The target is the DUF4397 domain-containing protein from Alphaproteobacteria, possibly one domain of a longer chain.

Target sequence: MTTLLPRDDDNTPNQPLRLKAGKAQSLSVTATSARNTTAFAADTRVIAVYATGPSFIRSGDSTVEAAATDHYLPGGTYLYLSLGQGKAGRDTHLAAIRVSADVTLYISEMA

Starting binder, an 83-residue minibinder: SSEDELADLIMRNIMATFAQLAEATGDFEAALEQFGREIAEEVRKNPLMRRAFERFKETGGEDFSPRARERFVRLVEKFLRES

A model of the two together, with the target as the first chain:
């Protein structure tokens, strides 16, 4: 598996990302949209996500909900997502809903 | 209809994710097989996904080359027959 480094808004390569200690969590992804309860840390700009099967995902604020119209996340693949810039425009939560079967979605905050 | 609009948007999002994976890994054939297999499983299990795939076959993906679309469709159908 080849992992590409995320790029900033002007497509300039960033420094390698590191896992934040103690900032990994999992979501039970079912027919009802679920999201992380505690907002991502204020200095987190990128998250890594991985699900055990396909799901639909959406990032947003503490009220975000995922629906079948949102991004398709395939099973078995890591995806690195930017949460945006600045506190006013930065996403703090990731929501997910299942495609067909319940799956587990793993979220890691990156530094 | 709103159901058809939903179905088309779902496939557009799926195909966008496929394109990102193929680019990220540099291995179009592996990405195509992974997506074909996974979508076939979802089409079997989920009426909305089945509707989305059937519409994609009929209307085509505007953001996808006809050759790649045909290959994807054939793979999904092959995996549906094998299950």
């Amino acid at each position: 598996m080849t992992t590409l480094l995320p790029r900033d808004d002007d497509n300039t390569p960033n420094q390698p990302l590191r896992l934040k200690a103690g900032k990994a969590q999992s979501l039970s992804v079912t027919a009802t949209s679920a999201r992380n309860t505690t907002a991502f840390a204020a200095d987190t700009r990128v998250i890594a996500v991985y699900a055990t099967g396909p799901s639909f995902i959406r990032s947003g604020d503490s009220t975000v909900e995922a629906a079948a119209t949102d991004h398709y996340l395939p099973g078995g693949t890591y995806l690195y997502l930017s949460l945006g810039q600045g506190k006013a425009g930065r996403d703090t939560h990731l929501a997910a809903i299942r495609v067909s079967a319940d799956v587990t979605l793993y979220i890691s905050e990156m530094a | 209809s709103s159901e058809d609009e939903l179905a088309d948007l779902i496939m557009r999002n799926i195909m966008a994710t496929f394109a990102q994976l193929a680019e990220a890994t540099g291995d179009f054939e592996a990405a195509l097989e992974q997506f074909g297999r996974e979508i076939a499983e979802e089409v079997r299990k989920n009426p909305l996904m089945r509707r989305a795939f059937e519409r994609f076959k009929e209307t085509g993906g505007e953001d996808f080359s006809p050759r790649a679309r045909e290959r994807f469709v054939r793979l999904v159908e092959k995996f549906l027959r094998e299950s």

Everything below about structure, contacts and binding comes from computation, not from a measurement at the bench.

The first variant carries the mutation Q34I. In the starting design, which is the current lead, binder Gln34 sits on helix 2 and hydrogen-bonds to target Thr77. Q34I is a poorer predicted binder, so the lead stays as it is. The modelled interface is no longer dependable, and no contact can be assigned to Ile34. A likely reason is that isoleucine's hydrocarbon side chain can't replace the hydrogen bond to the threonine.

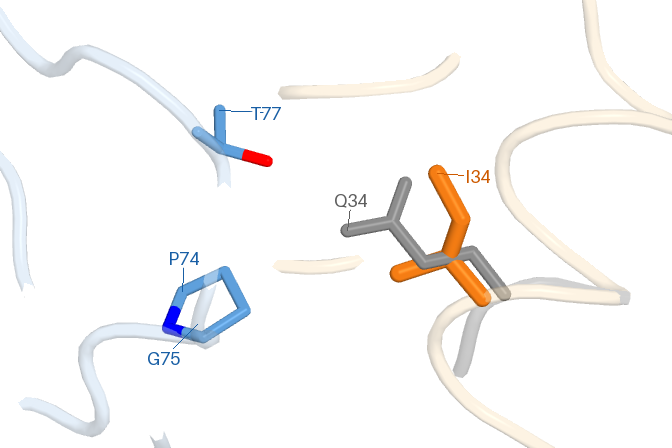
Close-up of Q34I laid onto the earlier design's pose, with the old side chain in gray, the new one in orange and target residues Pro74, Gly75 and Thr77 in blue. Dashes in these pictures mark polar contacts in a single prediction; some don't hold up in repeat predictions, and the text doesn't count them.

Next comes I10V, on helix 1. Ile10 of the binder packs against Phe56 and Ala68 of the target. The variant is a better predicted binder than the current lead and takes its place. Val10 still packs on Phe56 but no longer on Ala68. Valine is the smaller of two greasy side chains, so perhaps less bulk suits this spot, though the contact list alone doesn't explain a gain.

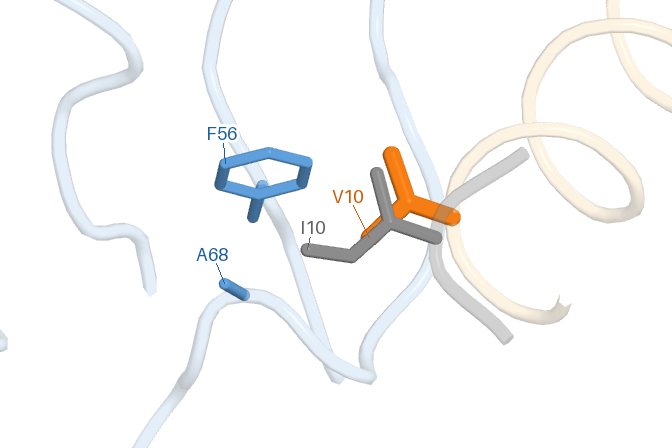
Close-up of I10V, with target residues Phe56 and Ala68.

M49P changes a residue on helix 3. Met49 lies against target Val99, one nonpolar side chain on another. With proline there, the complex is predicted to be strongly destabilized, and the I10V design remains the lead. The predicted pose is too uncertain to give Pro49 any contacts. Proline is a poor fit for most helix positions and lacks methionine's long side chain, and either could contribute.

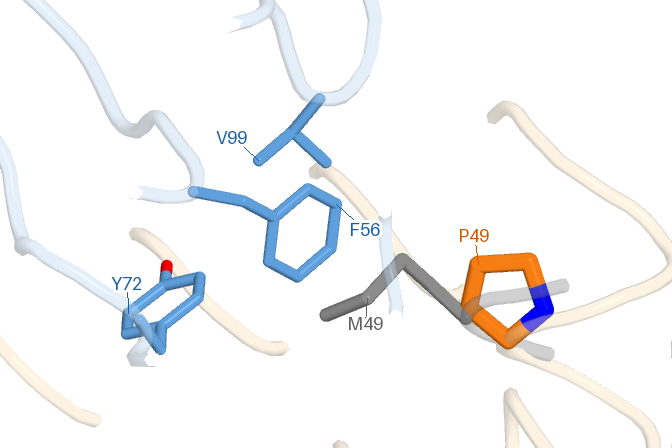
Close-up of M49P laid onto the earlier design's pose, with target residues Phe56, Tyr72 and Val99.

N46Q lengthens a side chain by one carbon and keeps its amide. Asn46 is in the loop after helix 2, where it hydrogen-bonds to the backbone of target Val99 and also to Ser100. This variant is a far poorer predicted binder and is dropped. No trustworthy placement emerges for Gln46. Since the chemical group is the same, the extra length is the likely problem: the shorter side chain seems matched to this pair of hydrogen bonds.

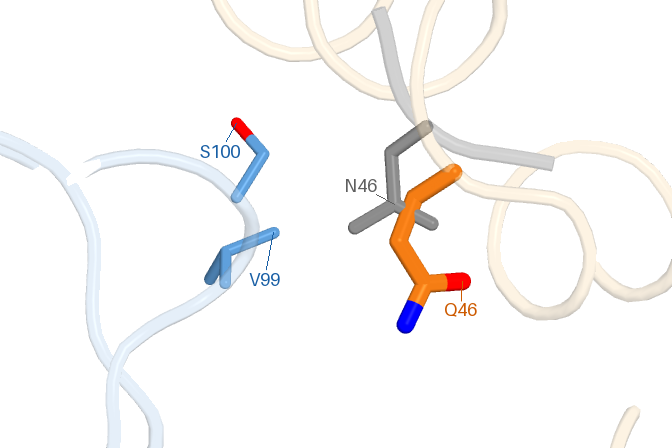
Close-up of N46Q, with target residues Val99 and Ser100.

Now E38L, in the middle of helix 2. Glu38 does several jobs at once: it packs on target Pro54 and Pro74, hydrogen-bonds to Tyr72, and hydrogen-bonds to the backbone of Gly75. The mutation is predicted to destabilize the complex by a wide margin, so Glu38 stays. The interface isn't confidently modelled with Leu38. Leucine could still offer a greasy surface to the prolines, but it can't make either hydrogen bond, which probably matters more.

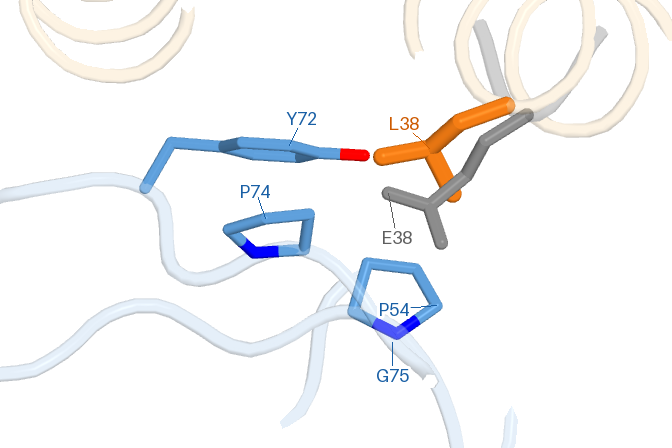
Close-up of E38L laid onto the earlier design's pose, with target residues Pro54, Tyr72, Pro74 and Gly75.

L21F swaps one hydrophobic side chain for a larger, aromatic one. Leu21 is on helix 1 and packs against target Thr77. The variant is a much poorer predicted binder than the current lead, which is kept. Phe21 has no reliable contacts to report. Both residues are nonpolar, so the likeliest culprit is size, with the ring too bulky for the space leucine fills.

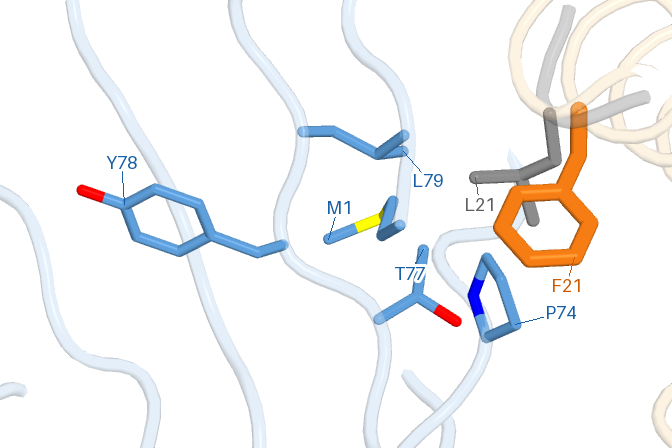
Close-up of L21F, with target residues Met1, Pro74, Thr77, Tyr78 and Leu79.

E38R returns to the helix 2 glutamate, this time replacing it with a long, positively charged side chain. The contacts at stake are the same: Pro54 and Pro74, the hydrogen bond to Tyr72 and the one to the Gly75 backbone. The outcome is again a large predicted loss, and the lead doesn't change. Arg38 can't be placed with confidence. Arginine can form hydrogen bonds, so polarity alone isn't enough here; its opposite charge and greater length are the probable obstacles.

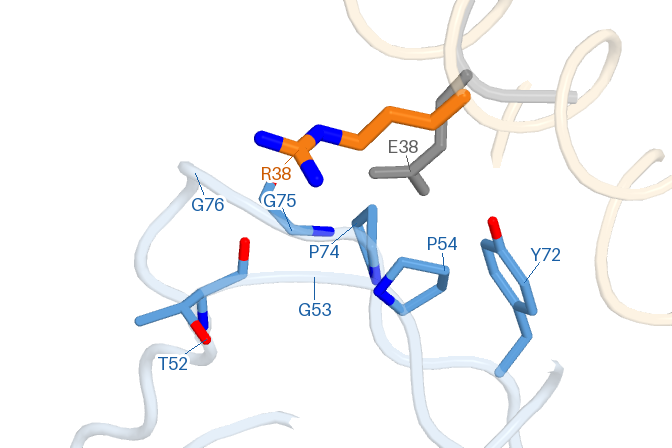
Close-up of E38R laid onto the earlier design's pose, with target residues Thr52, Gly53, Pro54, Tyr72, Pro74, Gly75 and Gly76.

L75A is a different kind of mutation, because Leu75 on helix 4 makes no steady contact with the target. The variant is a better predicted binder and becomes the current lead, now I10V/L75A. Ala75 doesn't touch the target either. The one new contact is elsewhere: binder Leu6, on helix 1, now packs on target Ala68. Any benefit must therefore be indirect, and the contacts don't show how it arises.

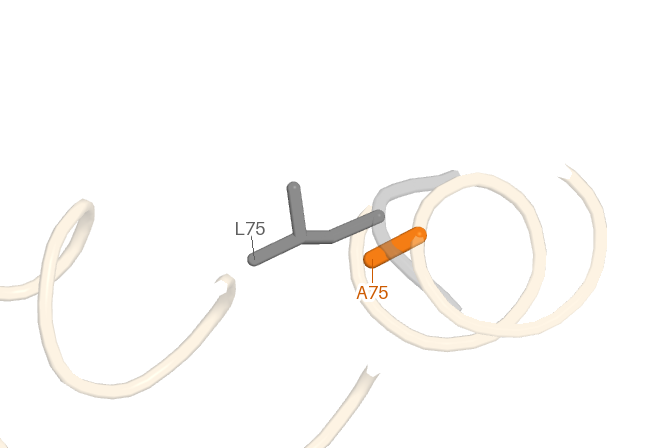
Close-up of L75A, where no target residue is close enough to be drawn.

With that new background in place, E38R is tried a second time. Glu38 still has its two prolines, its hydrogen bond to Tyr72 and its hydrogen bond to the Gly75 backbone. Arginine is once more predicted to destabilize the complex severely, and the lead is unchanged. As before, its pose is unreliable. Shortening residue 75 doesn't make the positive charge any more acceptable at position 38.

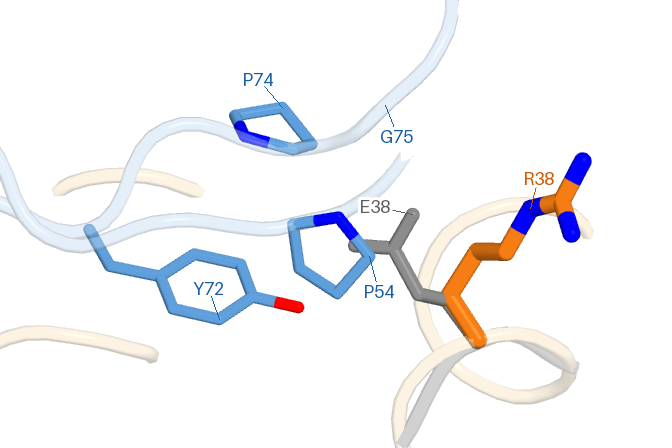
Close-up of E38R in the L75A background, laid onto the earlier design's pose, with target residues Pro54, Tyr72, Pro74 and Gly75.

T17A trims a small polar side chain on helix 1. Thr17 hydrogen-bonds to the backbone of target Tyr72 and packs on Pro74. The result is a far poorer predicted binder, so threonine is retained. Ala17 does pack on Tyr72, but the hydrogen bond and the Pro74 contact are both gone. Alanine has no hydroxyl to offer, and losing that hydrogen bond is the simplest explanation for so large a drop.

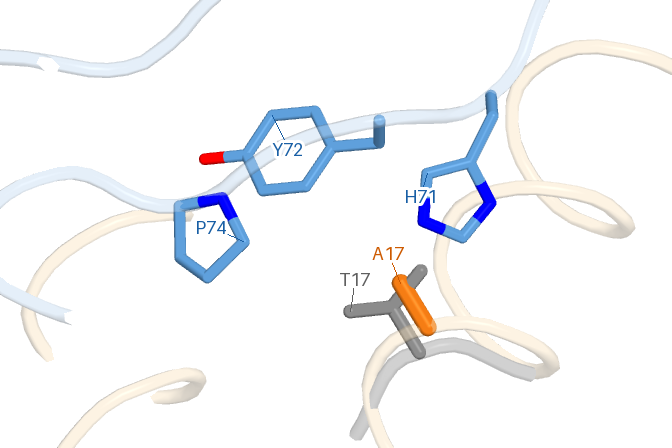
Close-up of T17A, with target residues His71, Tyr72 and Pro74.

L6E puts a negative charge near the start of helix 1. Leu6 packs on target Ala68 and Thr69. This variant is a better predicted binder, and the current lead is now I10V/L75A/L6E. Curiously, it gets there with less contact: Glu6 only grazes Ala68 and Thr69, and binder Val10 no longer packs on Phe56. The contacts don't account for the improvement. At most, they suggest that leucine's packing here is dispensable.

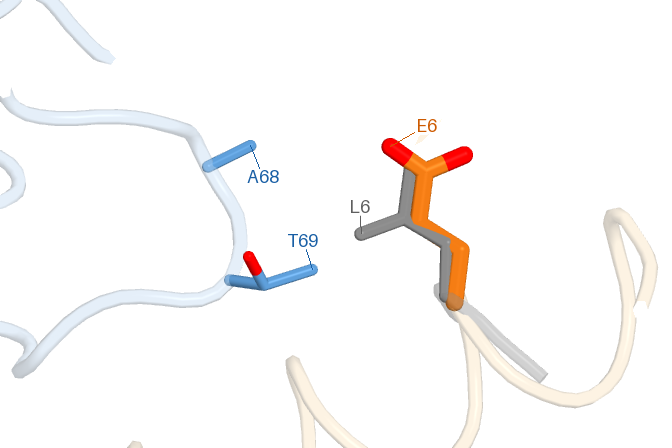
Close-up of L6E with the old binder laid onto the new pose, and target residues Ala68 and Thr69.

V10Y goes back to the position that began as isoleucine. In the current lead, Val10 has only a glancing contact with target Ala68. Tyrosine makes a far poorer predicted binder, and the mutation isn't kept. Tyr10 has no well-defined pose. A large aromatic ring is probably too much for this site, which fits with the earlier preference for valine over the slightly bigger isoleucine.

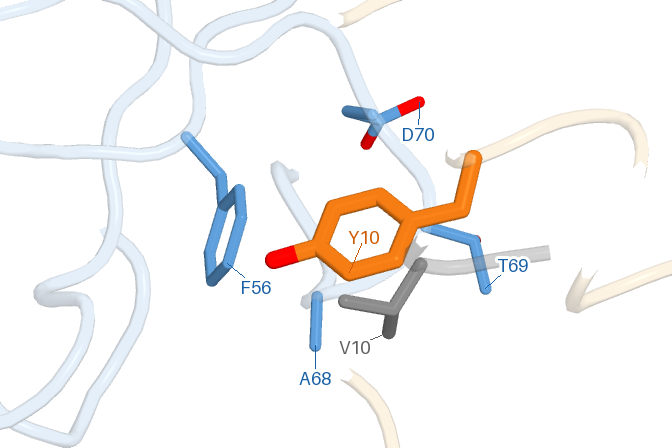
Close-up of V10Y, with target residues Phe56, Ala68, Thr69 and Asp70.

L21Q tests a polar side chain at the helix 1 position that packs on target Thr77. It is a poorer predicted binder than the lead, though the loss is smaller than with phenylalanine at the same place. Gln21 makes only light contact with Pro74 and Thr77. Glutamine is not far from leucine in size, so the weaker packing likely reflects its polarity.

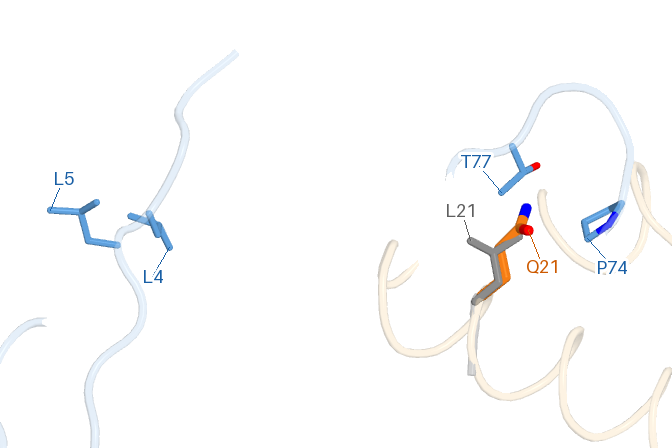
Close-up of L21Q, with target residues Leu4, Leu5, Pro74 and Thr77.

E42Y, on helix 2, replaces a charged side chain with an aromatic one. Glu42 packs on target Pro54 and Val99 and hydrogen-bonds to Ser100. The variant is predicted to destabilize the complex heavily, and Glu42 stays in the lead. Tyr42 isn't given a dependable position. Tyrosine does have a hydroxyl, but on a bulky, uncharged ring, and that seems a poor substitute for a compact carboxylate.

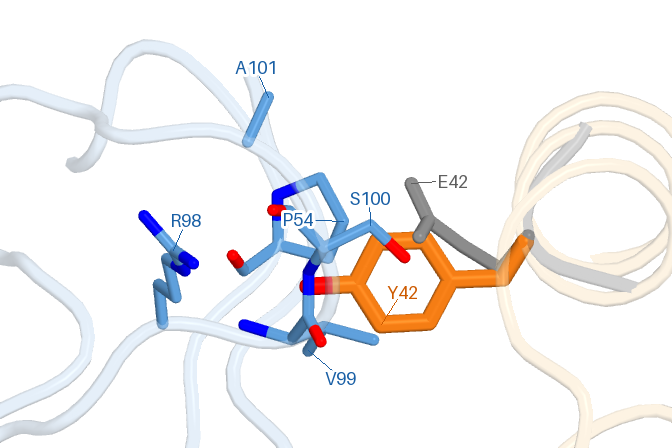
Close-up of E42Y laid onto the earlier design's pose, with target residues Pro54, Arg98, Val99, Ser100 and Ala101.

A24M extends a short side chain at the end of helix 1, where Ala24 has no steady contact with the target in the current lead. The variant is predicted to bind about as well as the lead, which is therefore left alone. Met24 does reach the target and packs on Leu79. That is sensible hydrophobic chemistry, yet the additional contact brings no predicted gain.

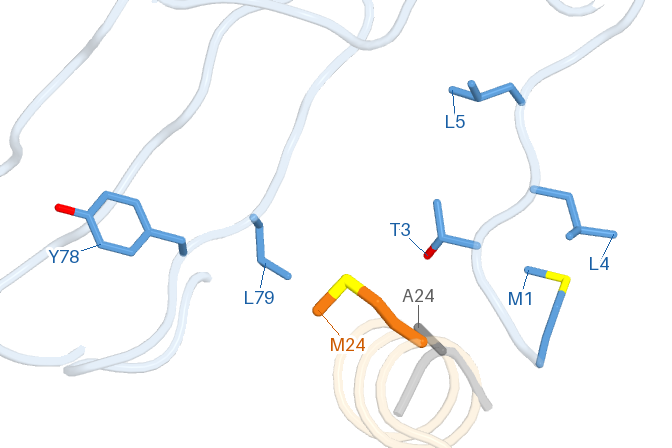
Close-up of A24M, with target residues Met1, Thr3, Leu4, Leu5, Tyr78 and Leu79.

F35Q removes an aromatic ring from helix 2. Phe35 packs on both Tyr72 and Pro74 of the target. Without it the design is a poorer predicted binder, so phenylalanine is kept. Gln35 holds on to Pro74 but loses Tyr72. A polar amide is a weak stand-in for a ring against an aromatic and a proline, which probably explains the loss.

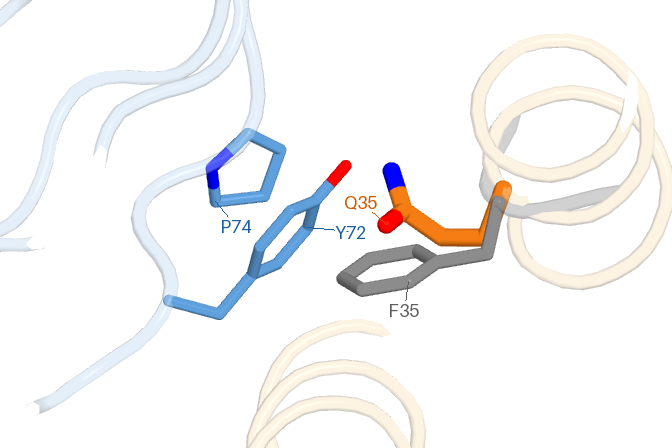
Close-up of F35Q, with target residues Tyr72 and Pro74.

L9Q makes a similar exchange of greasy for polar on helix 1, where Leu9 packs on target Thr69. Here the prediction hardly moves: the variant is on a par with the current lead and isn't carried forward. Gln9 packs on Thr69 just as leucine does. Threonine has both a methyl and a hydroxyl, so it may tolerate either kind of neighbor.

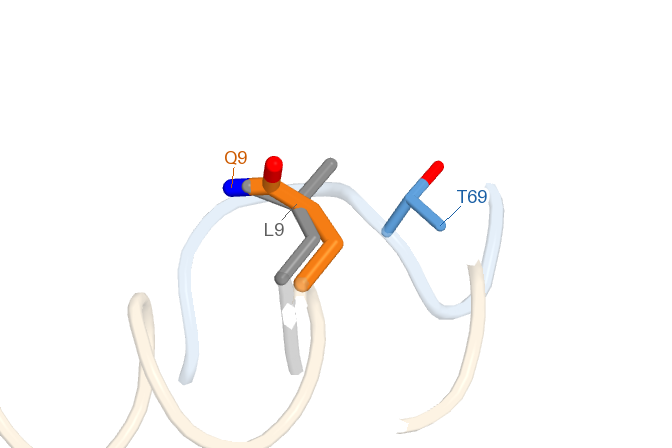
Close-up of L9Q, with target residue Thr69.

M49G strips the side chain from the helix 3 residue that packs on target Val99. It is a far poorer predicted binder, and Met49 remains. No firm pose is found around Gly49. Glycine leaves nothing to cover the valine and also tends to loosen a helix, so, as with proline, the missing side chain and the disturbed helix can't be told apart.

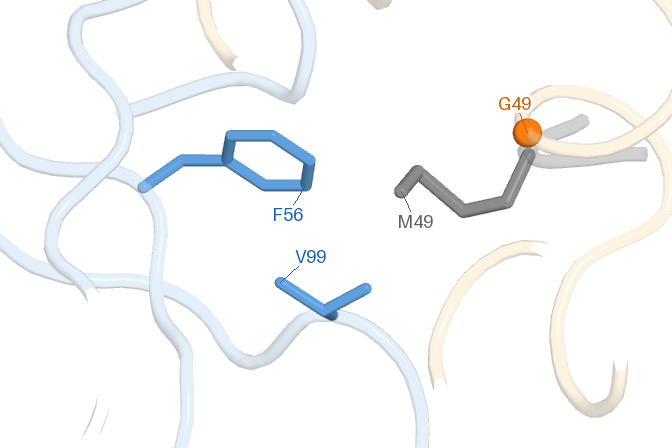
Close-up of M49G laid onto the earlier design's pose, with target residues Phe56 and Val99.

L21E brings a negative charge to the position that packs on target Thr77. The complex is predicted to be strongly destabilized, and leucine stays. Glu21 has only a faint contact with Thr77, and at a distance the hydrogen bond from binder Asn46 to Ser100 disappears. A charged group is likely a worse match than neutral glutamine for a spot that favors a nonpolar side chain.

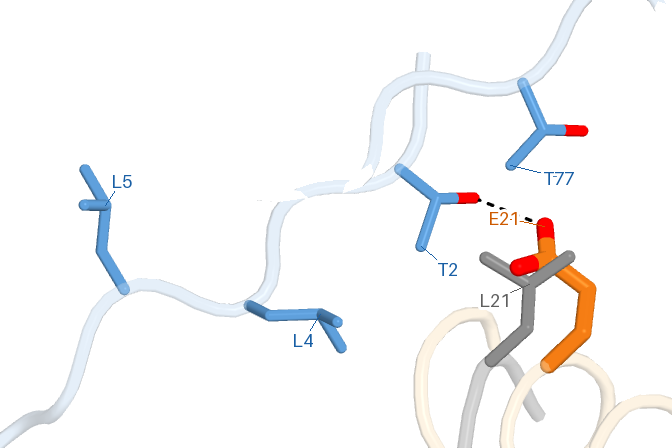
Close-up of L21E, with target residues Thr2, Leu4, Leu5 and Thr77.

That leaves I10V/L75A/L6E as the best design overall, and it is a far better predicted binder than the starting one.

Final binder sequence: SSEDEEADLVMRNIMATFAQLAEATGDFEAALEQFGREIAEEVRKNPLMRRAFERFKETGGEDFSPRARERFVRAVEKFLRES

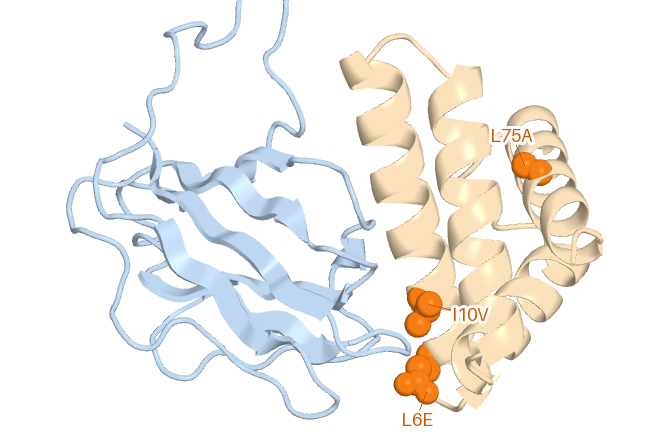
The whole final complex, with the target in pale blue, the binder in pale orange and the side chains that differ from the start as orange spheres.

So what does this target want from a binder? The predictions favor a helix 2 that presents Glu38 to Pro54, Tyr72, Pro74 and Gly75, and Glu42 to Pro54, Val99 and Ser100. Neither leucine nor arginine replaces the first, and tyrosine doesn't replace the second. On the same helix, Phe35 supplies an aromatic face for Tyr72 and Pro74, while Gln34 should stay able to hydrogen-bond to Thr77.

Around these, precise fit counts. Asn46 is favored over the longer glutamine beside Val99 and Ser100, and Thr17 needs its hydroxyl for the backbone of Tyr72. Position 21 wants a nonpolar side chain of leucine's size, since phenylalanine, glutamine and glutamate all do worse. Met49 is best left in place over Val99, with proline and glycine both to be avoided on that helix.

The edge near Ala68 and Thr69 is more forgiving. Glutamate is favored at position 6, glutamine is tolerated at 9, and position 10 prefers valine to isoleucine or tyrosine. Position 75 favors alanine without touching the target, for reasons the contacts leave open. More contact is not automatically better: Met24 adds some for no predicted gain, and Glu6 improves the prediction while giving some up. The safest plan, on these predictions, is to protect the hydrogen bonds and snug packing around Tyr72, Pro74, Val99 and Ser100, and to experiment at the edges.